# Side-chain swaps in a minibinder against a YCII-related domain-containing protein

The target was a bacterial YCII-related domain-containing protein.

Target sequence: MKEYLLLFRNLSGENNYILTPQDMAEDMPAWQSWIGNIAMQGKLISTQPIEYEGKIVSNQGINQCPDKTESNLLVAGYLICKADDLTEVEGWSKNCPILKYPHGSVEIRPIIPFPNN

Starting binder sequence: SKDIKQVTAFEEVGNKAFQSALITSKKRDVVVLSVVAWELRNGKWKIIAFVAESFPKSMPKEDVTKELIKKLEETGVVTEKEVKGVIEKVMSQ

Predicted starting complex, target first:
Amino acid sequence: MKEYLLLFRNLSGENNYILTPQDMAEDMPAWQSWIGNIAMQGKLISTQPIEYEGKIVSNQGINQCPDKTESNLLVAGYLICKADDLTEVEGWSKNCPILKYPHGSVEIRPIIPFPNN
Amino acid sequence: SKDIKQVTAFEEVGNKAFQSALITSKKRDVVVLSVVAWELRNGKWKIIAFVAESFPKSMPKEDVTKELIKKLEETGVVTEKEVKGVIEKVMSQ
Repeated sequence: MKEYLLLFRNLSGENNYILTPQDMAEDMPAWQSWIGNIAMQGKLISTQPIEYEGKIVSNQGINQCPDKTESNLLVAGYLICKADDLTEVEGWSKNCPILKYPHGSVEIRPIIPFPNN
Repeated sequence: SKDIKQVTAFEEVGNKAFQSALITSKKRDVVVLSVVAWELRNGKWKIIAFVAESFPKSMPKEDVTKELIKKLEETGVVTEKEVKGVIEKVMSQ
């Protein structure tokens, strides 16, 4: 089986991502179910939510991520899976909970094996 | 091919909150357990840990609970005392 990286993106920035306990209770069961179905097939390798806030290190210095005052499309989480082909992963991704948001998306990237020698 | 899902409410424990889900396959000999942990930071709940693990259906509930707690403690931000109740609740539904 090949390995795939899924990047979950959503809109971030001031007032764009405000969670209440009620919102979290509603959103997370759908995520748990969707991830759980991949795991039940024995195809889940790793998944974690990712904080929107972070830093970007470049040859020009260190910048905050996101910009505090602007909306940005940022990675909110990742999933690494195994699958027979890209079409299988596309099929799962169509039901990803992130897609209920107008700016939510799933980016699917095949992983290149890294040789150890 | 419908899976059975058990989910706890959002359970506040001090400045943290937890939710657990148990998903049982009708077709496979596995269960999937997950726990989401939050911490209240500046008036907002932020996710601080997420663990999802598969277990054989035949694995005793006590051993499943112990292994899941071990995984959660390995995050460094959640203790057994904080999370045990939500795991036991989802396992007993």

All structures and binding outcomes described here were computed predictions, and none was measured.

## Trial 1: isoleucine in place of Val36

With isoleucine in place of its Val36, the binder was predicted to bind worse than the starting design, which remained the parent sequence, meaning the best so far. Both side chains reached from strand 3 to target Met28 and Gln32, while binder Ser25 lost contact with target Met40. The added bulk found no new partner and may have crowded the target helix.

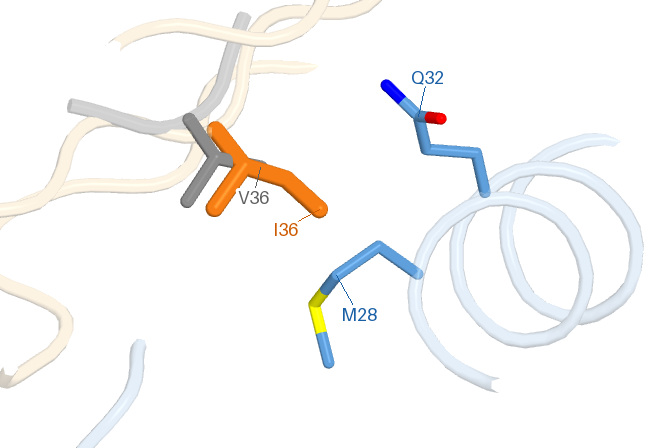
Isoleucine (orange) in place of binder Val36 (gray), with target Met28 and Gln32 (blue). The close-ups each come from a single predicted structure, whose polar contacts are dashed; the text goes by what most predictions agree on, which may be fewer bonds.

## Trial 2: leucine in place of Ile23

Once leucine was adopted in place of binder Ile23, the target was expected to be held more tightly, and this variant became the parent sequence. On strand 2, leucine kept target Ser33 and Met40 and added Gly36, although binder Arg41 lost its salt bridge to target Glu51. Branching farther from the backbone probably suited the shallow surface that glycine leaves on a helix.

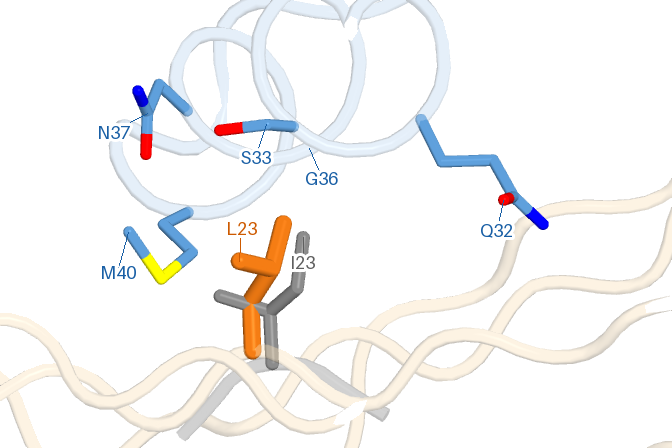
Leucine in place of binder Ile23, with target Ser33, Gly36 and Met40.

## Trial 3: isoleucine in place of Phe50

The model indicated that isoleucine in place of binder Phe50 greatly weakened the interface, and the swap was discarded. This strand 4 position retained target Pro49 and its backbone hydrogen bond to target Gln48, but lost Ile35 and Thr47. Other contacts with target Pro29 and Met40 also disappeared, although the Arg41 salt bridge from the binder returned. Isoleucine apparently could not span the surface covered by the ring.

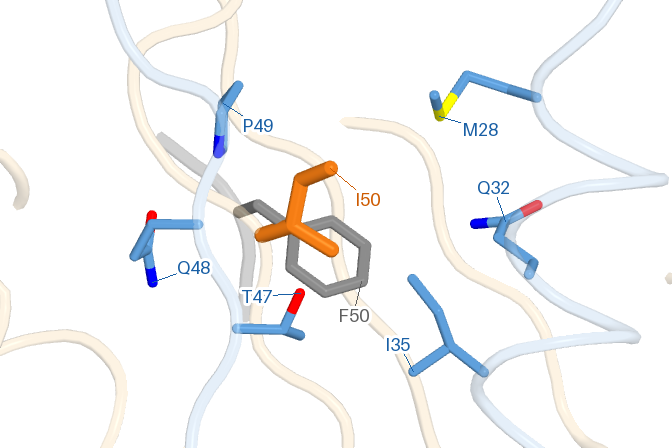
Isoleucine in place of binder Phe50, with target Ile35, Thr47, Gln48 and Pro49.

## Trial 4: valine in place of Gly43

With valine in place of its Gly43, the binder was predicted to bind about equally well, so glycine stayed. Neither residue made lasting contact from this loop, which presumably left the added nonpolar surface unused.

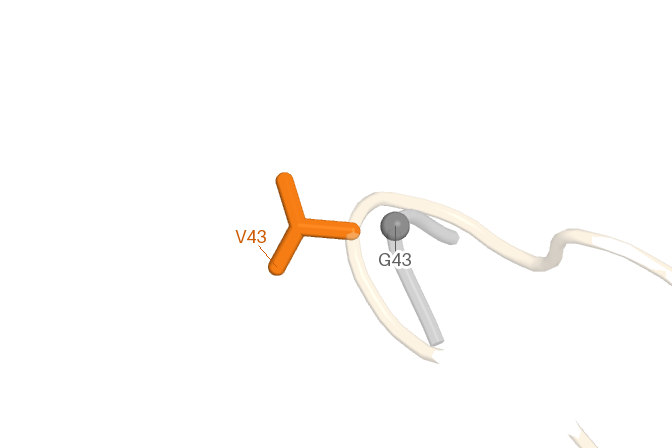
Valine in place of binder Gly43, with no target residue near enough to draw.

## Trial 5: tyrosine in place of Trp45

On adopting tyrosine in place of Trp45, the binder was expected to hold the target about as tightly, and the parent sequence stood. Tyrosine preserved the strand 4 contact with target Met24 and added Pro21, suggesting that either aromatic ring could cover the methionine.

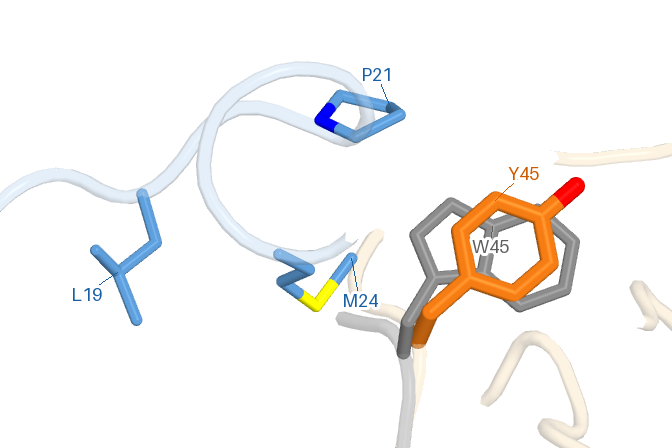
Tyrosine in place of binder Trp45, with target Leu19, Pro21 and Met24.

## Trial 6: tyrosine in place of Ser54

According to the model, tyrosine in place of binder Ser54 weakened the interface severely, and it was rejected. Serine on strand 4 had grazed target Ala39, whereas tyrosine lay against target Gly42. The large ring may have been awkward to accommodate here, but the contacts did not explain so large a loss.

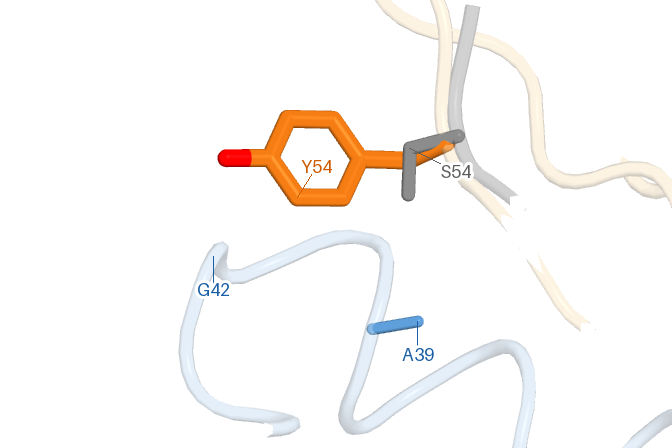
Tyrosine in place of binder Ser54, with target Ala39 and Gly42.

## Trial 7: tyrosines in place of Thr24 and Ser54

Given tyrosines in place of both Thr24 and Ser54, the binder was predicted to bind about as well as the parent sequence, and neither was kept. Like their predecessors, Tyr24 on strand 2 only brushed target Met40, and Tyr54 target Ala39. Binder Ile4 replaced Asp3 against target Met40, while binder Gln6 took over from Lys5 in bonding to the target backbone at Pro29 and added Ser33. Comparison with the preceding trial suggested that Tyr24 offset the cost of Tyr54, perhaps indirectly.

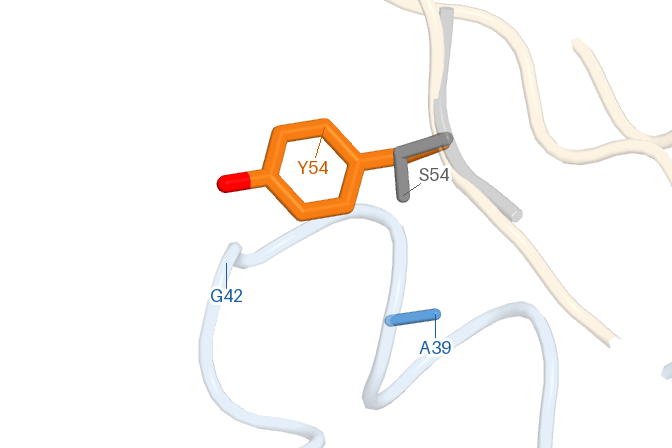
Tyrosine in place of binder Ser54 in the double swap, with target Ala39 and Gly42.

## Trial 8: leucine in place of Phe50

With leucine adopted in place of binder Phe50, the target was expected to be held more weakly, so phenylalanine stayed. Like isoleucine, leucine kept target Gln48 and Pro49 but gave up Ile35 and Thr47. Its penalty was smaller, yet both results implied that hydrophobicity without the ring's reach was insufficient.

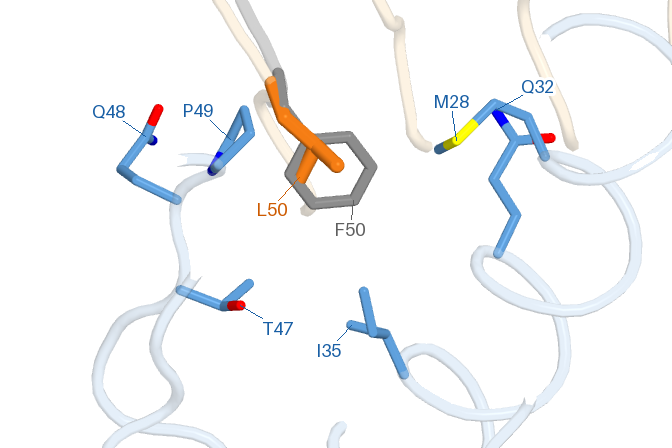
Leucine in place of binder Phe50, with target Ile35, Thr47, Gln48 and Pro49.

## Trial 9: leucine in place of Gln19

The model indicated that leucine in place of binder Gln19 strengthened the interface, and it joined Leu23 in the parent sequence. Glutamine on strand 2 had touched target Pro29 and hydrogen-bonded to the backbone of Ala25. Leucine instead nestled against target Met28, Pro29 and Gln32, with a backbone hydrogen bond to the last. Binder Gln6 also engaged target Pro29 and Ser33 as binder Asp3 and Lys5 lost contacts. This largely nonpolar patch seemed to favor a hydrocarbon over an amide.

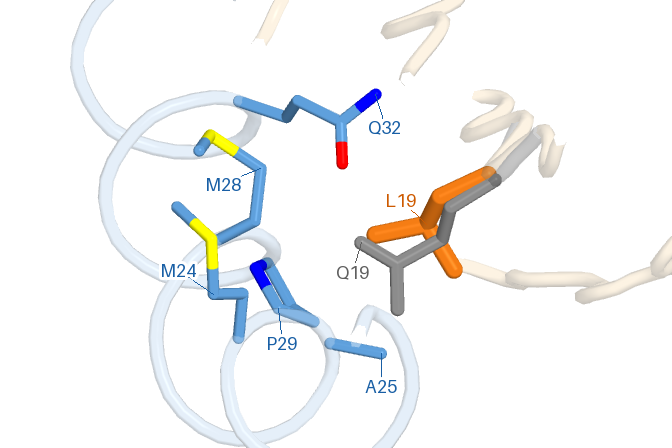
Leucine in place of binder Gln19, with target Ala25, Met28, Pro29 and Gln32.

## Trial 10: lysine in place of Ser25

With lysine in place of its Ser25, the binder was predicted to bind about equally well, and serine remained. Both met target Met40 from strand 2. Binder Lys46 gained a salt bridge to target Glu53 while binder Arg28 lost target Gln41, with no evident net benefit.

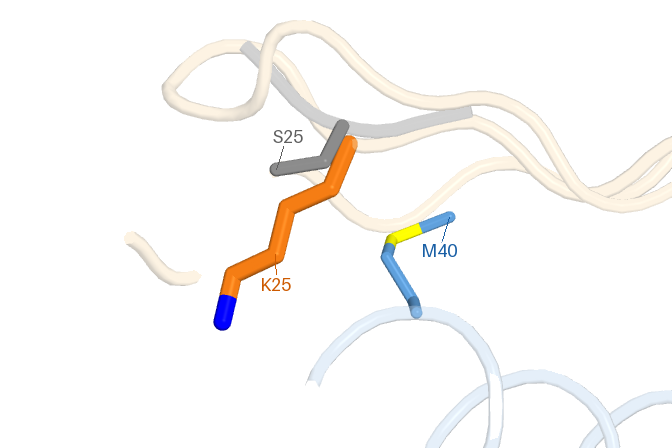
Lysine in place of binder Ser25, with target Met40.

## Trial 11: methionine in place of Val32

On adopting methionine in place of Val32, the binder was expected to hold the target more weakly, and the swap was dropped. Valine on strand 3 had fitted against target Gly36, Ala39 and Met40, but methionine retained only Gly36. Binder Leu19 also lost its hydrogen bond, and binder Leu23 its contact with target Gly36. The longer chain probably disturbed a close fit against the helix.

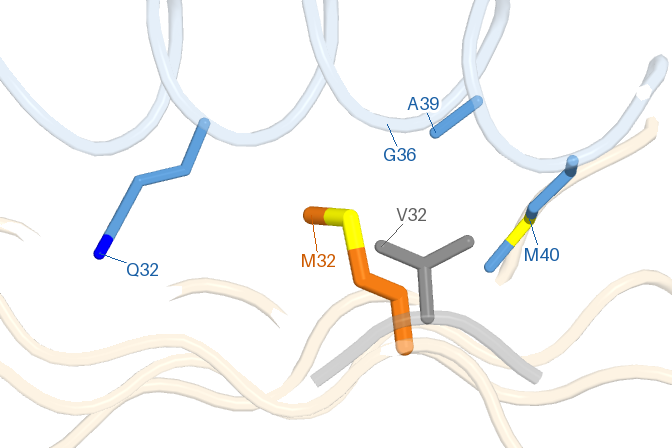
Methionine in place of binder Val32, with target Gly36, Ala39 and Met40.

## Trial 12: tyrosine in place of Leu23

In the model, tyrosine in place of binder Leu23 greatly weakened the interface, so leucine was retained. Leucine had rested against target Ser33, Gly36 and Met40, whereas the tyrosine variant could not be placed reliably. A bulky, polar-tipped ring may not have fitted, although no dependable contacts were available to support that inference.

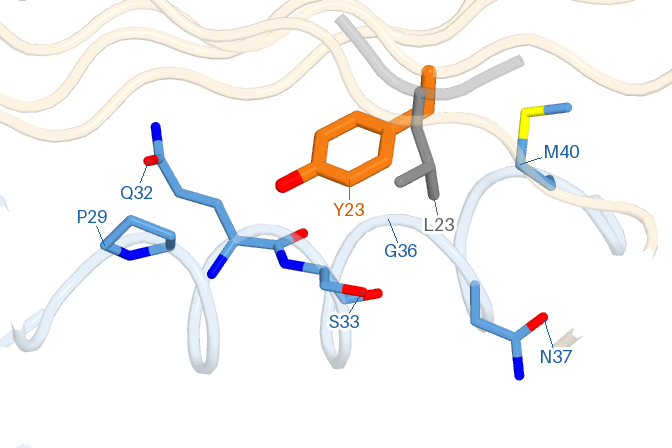
Tyrosine in place of binder Leu23, with target Ser33, Gly36 and Met40.

## Trial 13: asparagine in place of Val30

Given asparagine in place of Val30, the binder was predicted to bind much as before, and valine stayed. Asparagine maintained the strand 3 contact with target Met40 and added a hydrogen bond to its backbone, which perhaps only repaid the cost of removing water from the amide.

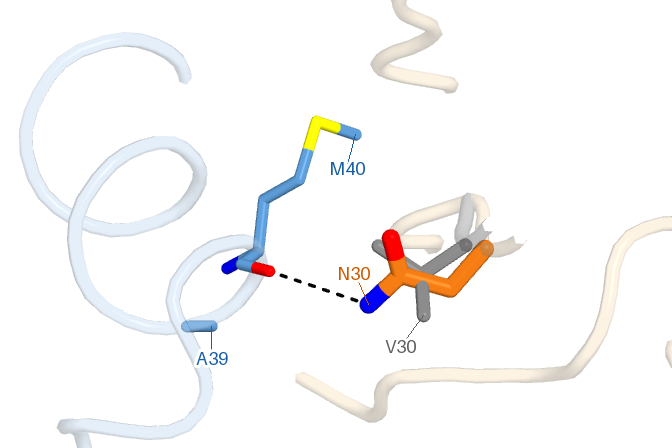
Asparagine in place of binder Val30, with target Ala39 and Met40.

## Trial 14: asparagine in place of Phe10

With asparagine adopted in place of binder Phe10, the target was expected to be held about as tightly, leaving the parent sequence unchanged. The ring on strand 1 had covered target Pro21 and Ala25, while asparagine made no persistent contact. That packing apparently contributed little.

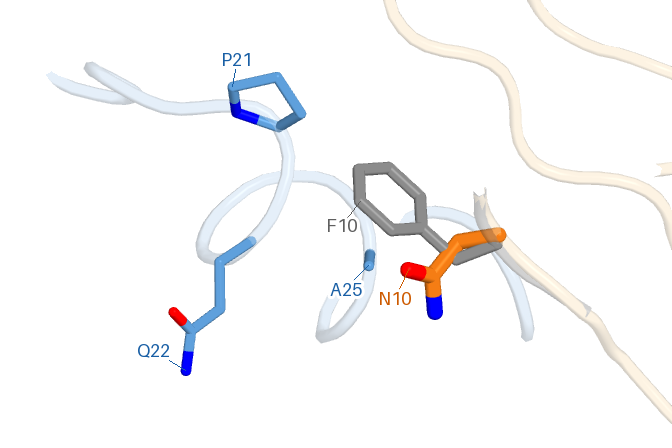
Asparagine in place of binder Phe10, with target Pro21, Gln22 and Ala25.

## Trial 15: isoleucine in place of Phe10

The model indicated that isoleucine in place of binder Phe10 left the interface about as strong, and it was not kept. Isoleucine only skimmed target Pro21 and Ala25, and binder Leu19 lost target Met28. Again, the ring seemed dispensable.

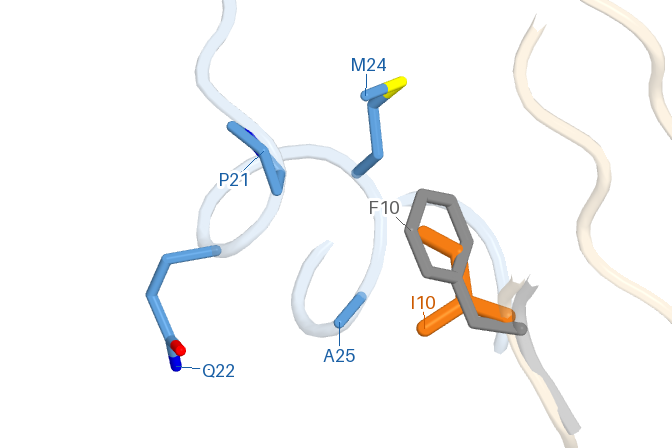
Isoleucine in place of binder Phe10, with target Pro21, Met24 and Ala25.

## Trial 16: arginine in place of Glu12

With arginine in place of its Glu12, the binder was predicted to bind about equally well, so glutamate remained. Neither residue consistently reached the target from strand 1, which probably explained the tolerance of charge reversal.

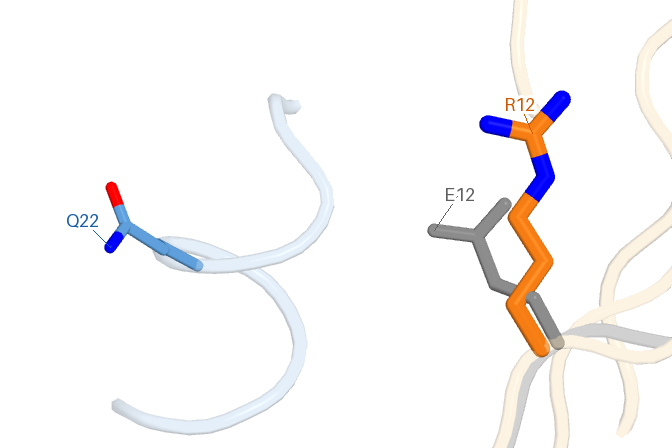
Arginine in place of binder Glu12, with target Gln22.

## Trial 17: glutamine in place of Arg28

On adopting glutamine in place of Arg28, the binder was expected to hold the target about as tightly, and the parent sequence stood. This loop position kept target Met40 but lost Gln41, suggesting that neither that contact nor the charge mattered much.

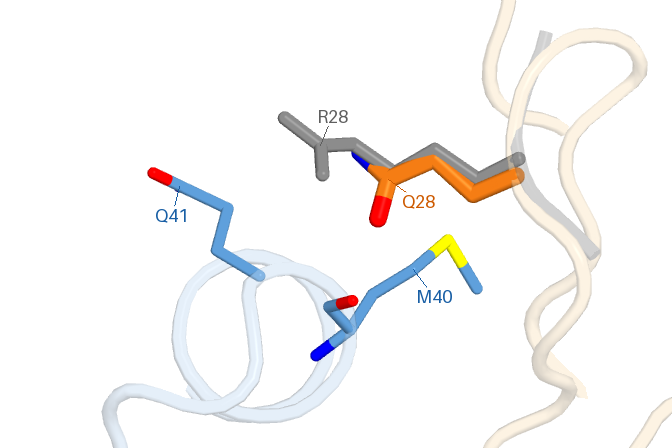
Glutamine in place of binder Arg28, with target Met40 and Gln41.

## Trial 18: threonine in place of Ser54

According to the model, threonine in place of binder Ser54 left interface strength essentially intact, and serine was retained. In this parent sequence, serine hydrogen-bonded to the backbone of target Ala39, which threonine merely grazed. The bond appeared inessential and the extra methyl group tolerable.

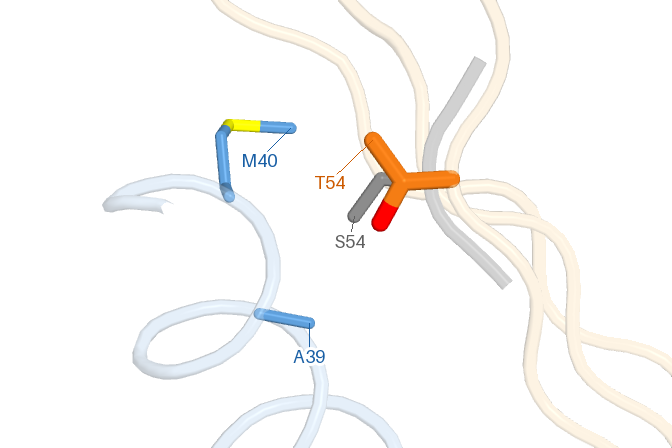
Threonine in place of binder Ser54, with target Ala39 and Met40.

## Trial 19: alanine in place of Val36 and leucine in place of Ala52

With alanine in place of Val36 and leucine in place of Ala52, the binder was predicted to bind better, and both swaps were kept. Binder Ala36 still met target Met28, while Leu52 on strand 4 reached target Ile35, where alanine had made no stable contact. Binder Phe50 gained target Gln32, and binder Val30 lost target Met40. Trimming one side chain while extending another may have improved the fit, but neither swap was tested alone.

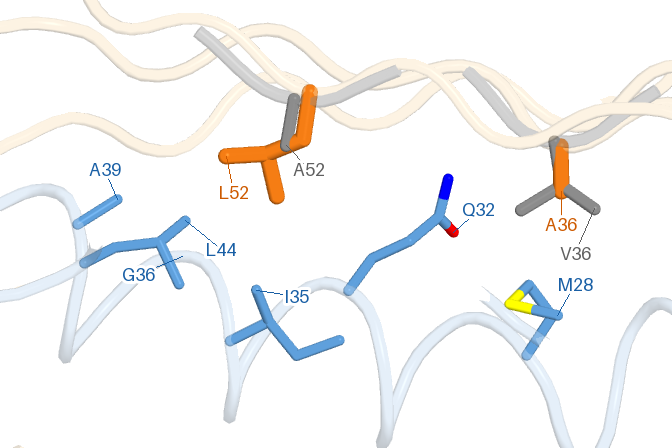
Alanine in place of binder Val36 and leucine in place of binder Ala52, with target Met28, Gln32 and Ile35.

## The resulting design and the target's preferences

The best design overall carried Leu19, Leu23, Ala36 and Leu52. It ranked far above the start, with a confidently predicted interface.

Final binder sequence: SKDIKQVTAFEEVGNKAFLSALLTSKKRDVVVLSVAAWELRNGKWKIIAFVLESFPKSMPKEDVTKELIKKLEETGVVTEKEVKGVIEKVMSQ

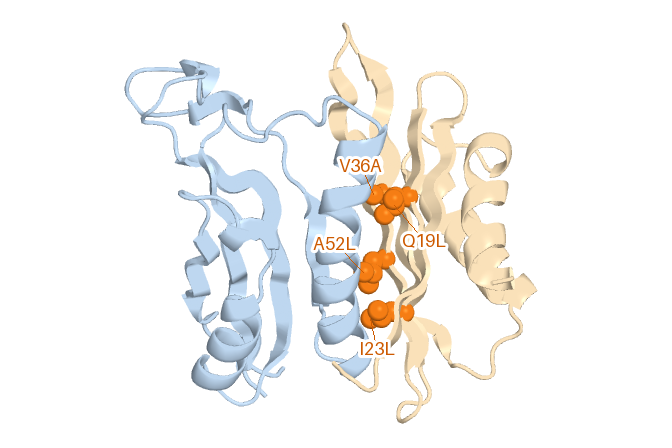
The whole final complex, with the target pale blue, the binder pale orange and side chains differing from the start as orange spheres.

The predictions favored a closely fitted, mostly nonpolar sheet against the target's helical surface from Met24 to Met40. On the binder, this meant leucine at 19 beside target Pro29, leucine at 23 over target Gly36, compact valine at 32 against target Ala39 and Met40, and phenylalanine at 50 spanning target Ile35 and Pro49. Alanine at 36 and leucine at 52 were favored as a pair. Binder Trp38 and Trp45 covered target Met24, with tyrosine also acceptable at 45, while binder Gln6 and Ser34, never varied, supplied hydrogen bonds.

The predictions disfavored added bulk in the form of tyrosine at binder position 23, methionine at 32, isoleucine at 36 or tyrosine alone at 54, as well as aliphatic replacements for the ring at 50. The swaps tried at binder positions 10, 12, 25, 28, 30 and 43 made little difference, so predicted binding appeared to depend chiefly on side-chain size and shape at the center of the interface.